Student: What surface does this nanobody cover on its target, a helix-turn-helix protein from Clostridium?

The target sequence is: MLQSQIRKLRMEAGLQPEEAMEKLKISYSFLNKIELGDRRPGRDLIKRMSKVYGCSVDIIYNAIDEGVCQKC

The starting nanobody is: EVQLVESGGGLVQPGGSLRLSCTASGMISGIHRMGWYRQAPGNQRELAATINSNDYENYADSVKGRFTISRDKNTVYLQMNSLKPEDTAVYYCHLSILRSILNFESYWGQGTQVTVSS

Tutor: It covers parts of several helices and their adjoining loops. Numbering runs sequentially along each chain, with no antibody scheme. The binder's CDR1 lies against target E12, A13, Y53 and G54. CDR2 hydrogen-bonds to the target backbone between S50 and G54, while CDR3 lays hydrophobic side chains on target residues including L9 and I59. All structures and binding outcomes here are computer predictions, not measurements.

Student: What happens with S53Q+Y56F in CDR2? Binder S53 hydrogen-bonds to the backbone of target G54, and Y56 rests on target K23, K51 and V52.

Tutor: The predicted effect is positive, and this variant becomes the working design. Q53 keeps the bond and also packs against target G54, F56 retains target K23 and V52, and the backbone of binder N54 gains a bond to target K51. Either replacement could be responsible.

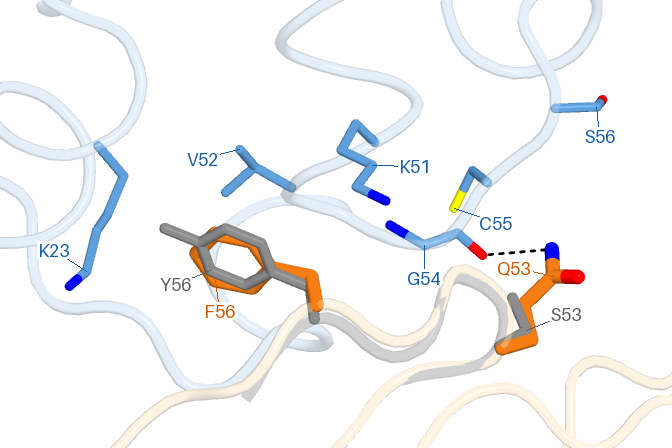
S53Q+Y56F near target K23, V52 and G54, with old side chains gray, new ones orange and target residues blue. These views use one predicted model apiece and draw its polar contacts as dashes; the discussion ignores those that don't recur across predictions.

Student: And N54F+F104L? Binder N54 bonds to target S50 and K51, while F104, in CDR3, lies on target L9 and E12.

Tutor: It scores far below the working design, with no reliable binding arrangement predicted. Added bulk at 54 or the missing ring at 104 might be the cause.

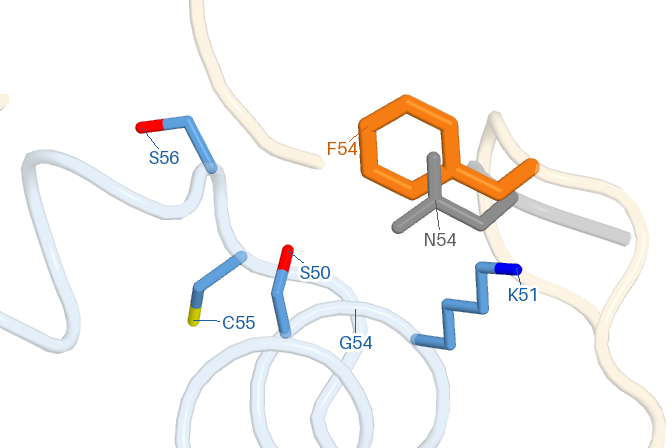
N54F beside target S50, K51 and G54.

Student: What about F56A, which removes the ring touching target K23 and V52?

Tutor: The predicted effect is negative, so F56 stays. Alanine only grazes target K51. New contacts appear elsewhere, including binder L47 and N58 with target G14, but they apparently cannot make up for the ring's broad packing surface.

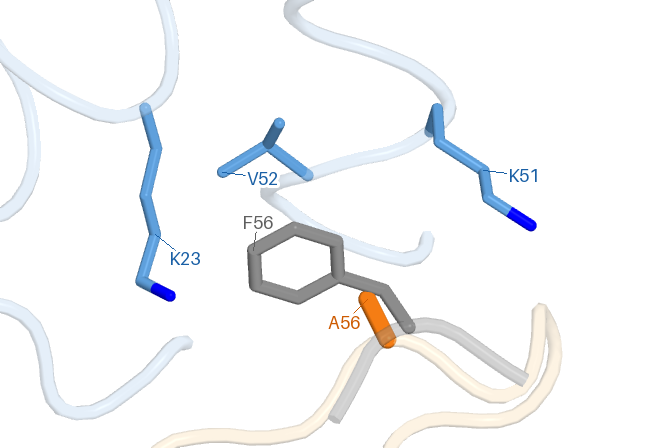
F56A with target K23, K51 and V52.

Student: Binder N52 hydrogen-bonds to the backbone of target K51 and V52 and touches target G54. How does N52P fare?

Tutor: It falls far below the working design and cannot be placed with confidence. Proline cannot donate those hydrogen bonds, and its rigid ring may also distort CDR2.

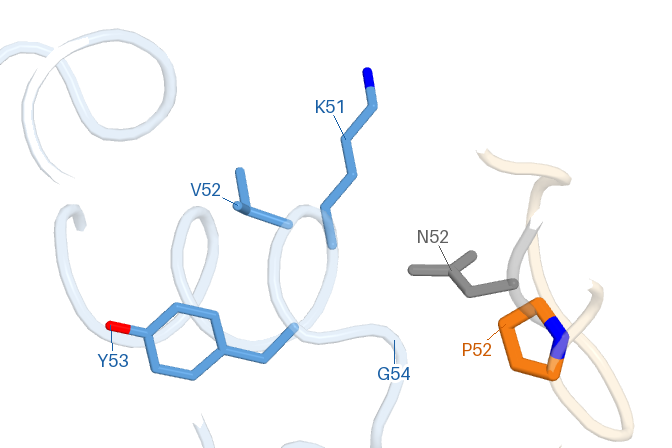
N52P next to target K51, V52, Y53 and G54.

Student: What does R33F+F104N do? In CDR1, R33 bonds to the backbone of target E12 and A13, while binder F104 covers target L9 and E12.

Tutor: The predicted effect is strongly negative, and no dependable complex emerges. The pair removes hydrogen-bond donors at one site and a hydrophobic ring at the other, and either loss could matter.

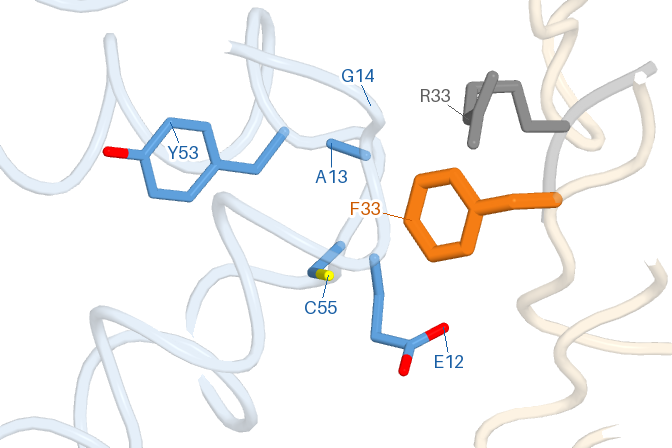
R33F near target E12, A13 and Y53.

Student: In CDR3, L102 sits against target Q5, K8 and L9. What comes of L102T?

Tutor: That variant scores far below the working design, and its position on the target is uncertain. Threonine is shorter and more polar, so it probably covers target L9 and the carbon chain of K8 less well.

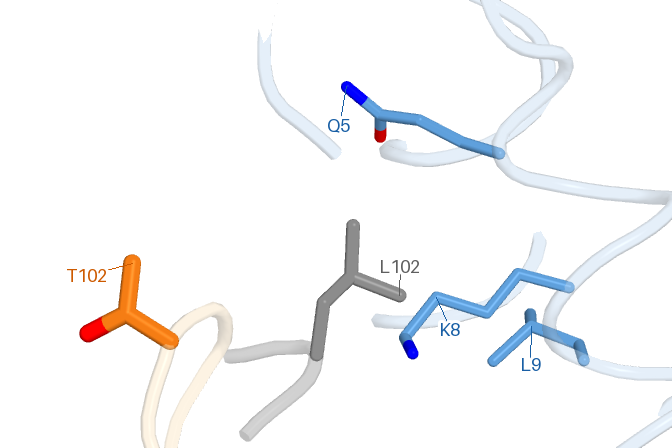
L102T laid onto the earlier design's pose, with target Q5, K8 and L9.

Student: How about R33S+F56S? These binder residues contact target E12 and A13, and target K23 and V52, respectively.

Tutor: There is a large negative predicted effect, with no trustworthy contacts to inspect. Serine probably reaches neither patch well. F56A already suggests a cost to shrinking position 56, but the share due to R33S is unknown.

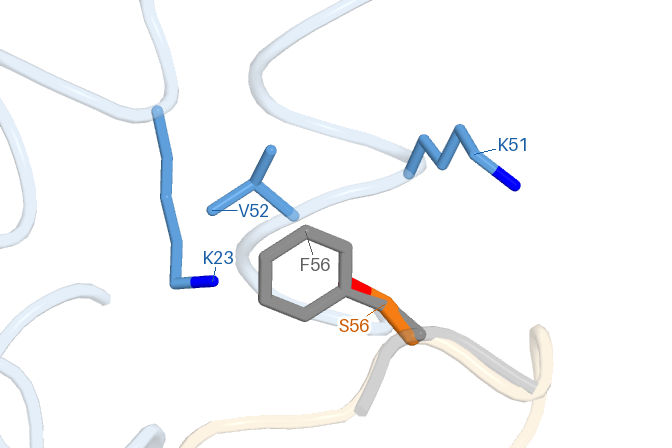
F56S beside target K23, K51 and V52.

Student: Binder H32, in CDR1, touches target E12 and G54 and bonds to the backbone of target Y53. What about H32R?

Tutor: It lands far below the working design, without a convincing bound arrangement. Arginine might seem a natural partner for target E12, but the compact histidine ring probably fits and bonds in a way the longer side chain cannot.

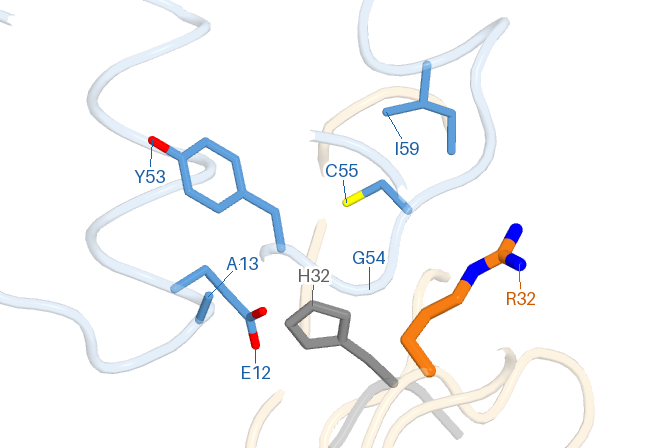
H32R among target E12, Y53 and G54.

Student: What happens with N54M? Binder N54 bonds to the backbone of target S50, and both bonds to and packs against target K51.

Tutor: This scores above the working design and takes its place. M54 gives up the S50 bond but keeps its backbone bond and packing with target K51, and adds packing on target G54. Binder F56 now touches target K51, and binder L98 and I101 touch target I59. A flexible nonpolar chain may suit this spot better than the amide does.

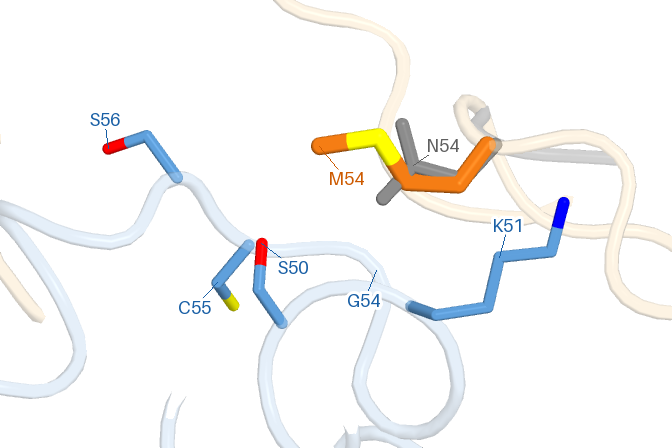
N54M with target S50, K51 and G54.

Student: And N58D+F104Y? In CDR2, N58 only skims target G14, L15 and K23, while binder F104 packs against target L9 and E12.

Tutor: The predicted effect is strongly negative, and the binding geometry is unresolved. A new charge at the rim or a hydroxyl near target L9 could be unfavorable, but this variant cannot distinguish them.

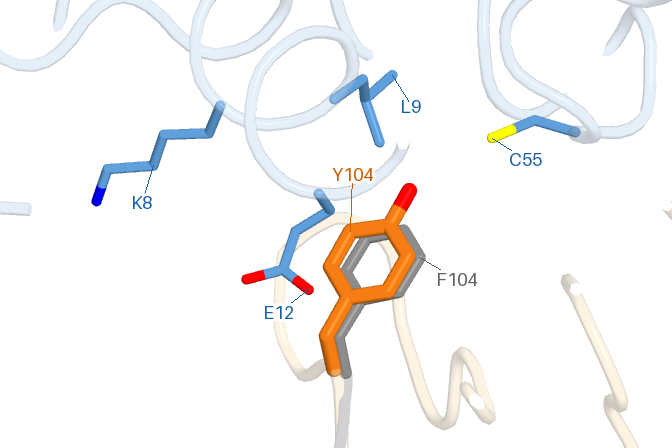
F104Y near target K8, L9 and E12.

Student: What about N52S+L98I? Binder N52 bonds to the backbone of target K51 and V52, and L98, in CDR3, touches target I59.

Tutor: The pair scores far below the working design, with no reliable placement. Serine may be too short to reproduce asparagine's bonds, although isoleucine's branching could also disturb CDR3.

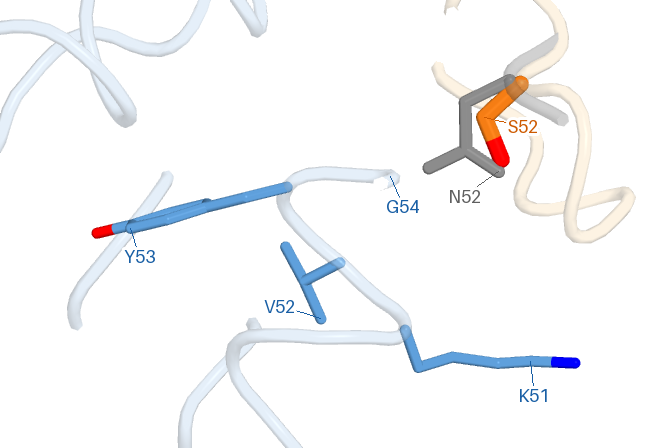
N52S overlaid on the earlier design's pose, beside target K51, V52 and G54.

Student: Binder I101, also in CDR3, leans on target I59 and N62. What does I101T do?

Tutor: The predicted effect is about neutral, and the working design keeps I101. T101 makes no lasting contact with the target. Binder L98 loses target I59, and binder L102 trades its backbone bond to target K8 for packing. Isoleucine's contacts therefore seem to contribute little.

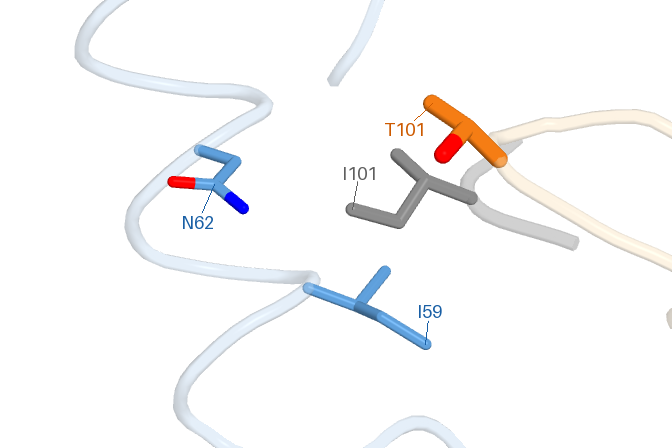
I101T with target I59 and N62.

Student: How does R33F+L98M fare? Binder R33 bonds to the backbone of target E12 and A13, and L98 meets target I59.

Tutor: It comes out far below the working design. F33 packs against target A13 and Y53 without arginine's hydrogen bonds, while M98 still touches target I59. Binder M54 also loses its bond to target K51. The missing arginine bonds are a plausible cause, though R33 is not replaced alone.

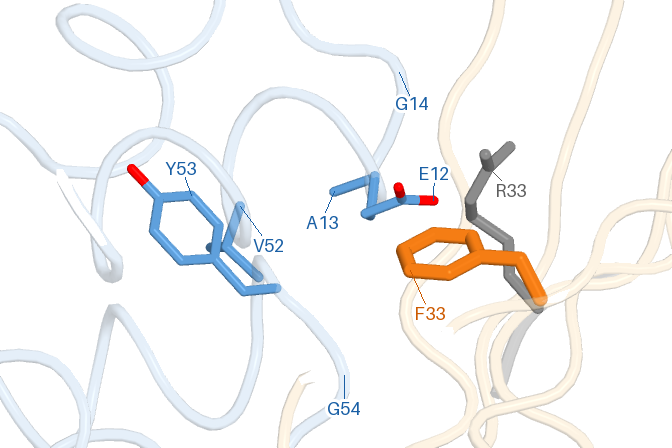
R33F beside target E12, A13, G14 and Y53.

Student: What about I101Y, at the binder position touching target I59 and N62?

Tutor: The predicted effect is positive, so Y101 joins the working design. Its ring packs against target Q5 and N62, and it hydrogen-bonds to Q5 and the backbone of N62 and A63. Binder L98 and L102 change contacts just as they do with threonine, so the gain probably comes from tyrosine's own reach and bonding across the helices.

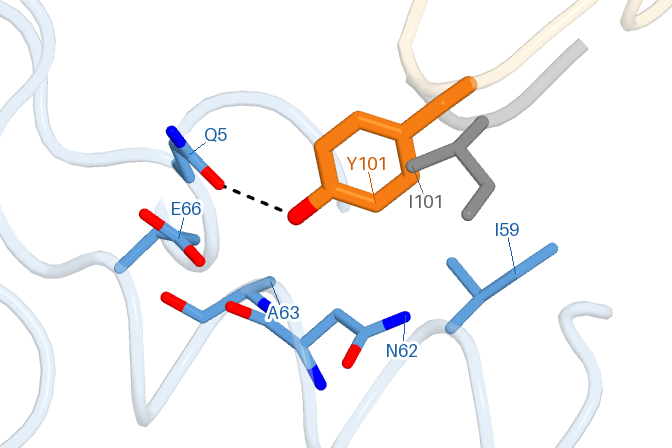
I101Y among target Q5, I59, N62 and A63.

Student: And F56Y+F104Y? Binder F56 rests on target K23, K51 and V52, and F104 on target L9 and E12.

Tutor: This variant scores below the working design. Y56 keeps the same partners, whereas Y104 retains target E12 but loses L9. That lost hydrophobic contact may outweigh gains elsewhere, such as binder M54 touching target C55, but Y56 could share the blame.

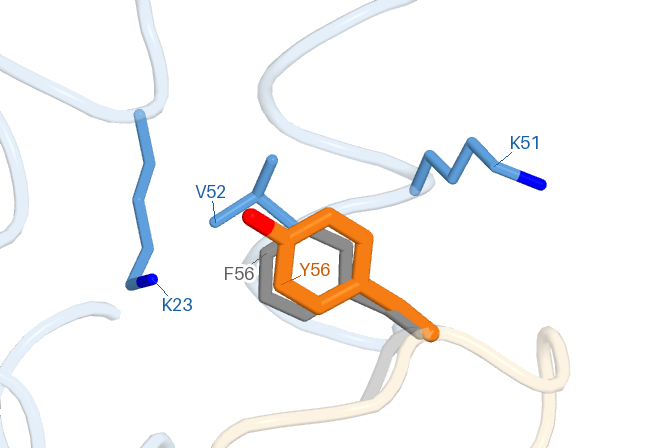
F56Y next to target K23, K51 and V52.

Student: What does F104H do alone, changing the ring that covers target L9 and E12?

Tutor: Its predicted effect is large and negative, leaving no credible bound structure. Histidine is smaller and more polar than phenylalanine. A need for a sizeable nonpolar ring against target L9 would fit all the variants at this position.

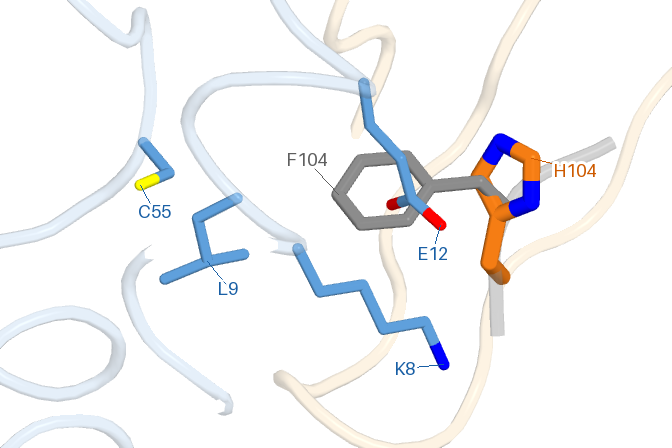
F104H with target K8, L9 and E12.

Student: What about F56M+L102E? Binder F56 contacts target K23, K51 and V52, while L102 contacts target Q5, K8 and L9.

Tutor: It scores far below the working design, and where it would sit is unclear. Glutamate could in principle pair with target K8, but it probably suits neighboring L9 poorly, in line with L102T. Losing the ring at 56 may add to the cost.

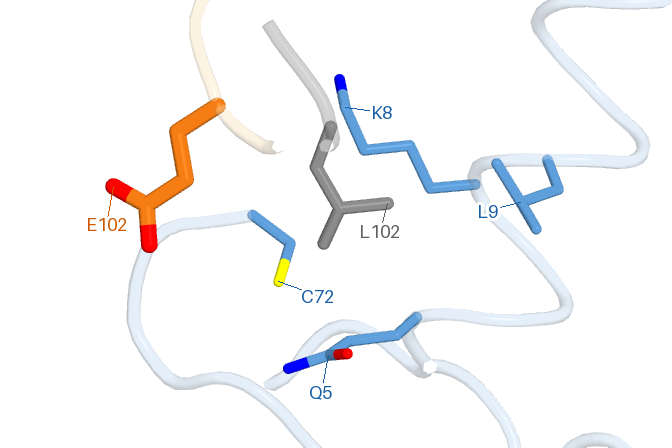
L102E superposed on the earlier design's pose, near target Q5, K8 and L9.

Student: Which design is best overall?

Tutor: The one carrying S53Q+N54M+Y56F+I101Y. It scores far above the starting nanobody, and its interface is predicted with confidence.

Its sequence is: EVQLVESGGGLVQPGGSLRLSCTASGMISGIHRMGWYRQAPGNQRELAATINQMDFENYADSVKGRFTISRDKNTVYLQMNSLKPEDTAVYYCHLSILRSYLNFESYWGQGTQVTVSS

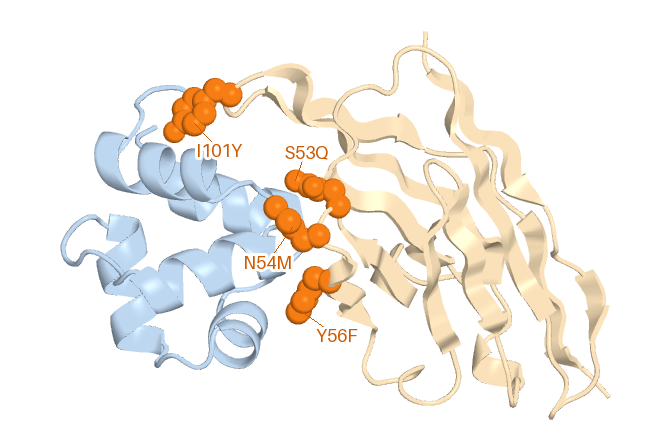
The whole final complex, with the target pale blue, the binder pale orange and side chains that differ from the start as orange spheres.

Student: So what does this target want from a binder?

Tutor: The predictions favor hydrogen bonds to its exposed backbone, flanked by hydrophobic packing. Binder H32, R33, N52 and Q53 supply bonds to the target backbone at E12, A13 and K51 through G54. Single replacements support keeping H32 and N52, while the evidence for R33 and Q53 comes only from pairs.

For packing, they favor a flexible methionine at binder 54 and an aromatic ring at 56, over target K23, K51 and V52. Around target L9, they favor the binder's nonpolar L102 and F104. Binder 101 tolerates threonine but does better with tyrosine, which can both pack and hydrogen-bond between target Q5 and N62.

They argue against proline at binder 52, arginine at 32, a small side chain at 56, and polar replacements at 102 or 104. A nearby target charge is not enough reason to add its opposite when the existing side chain already fits.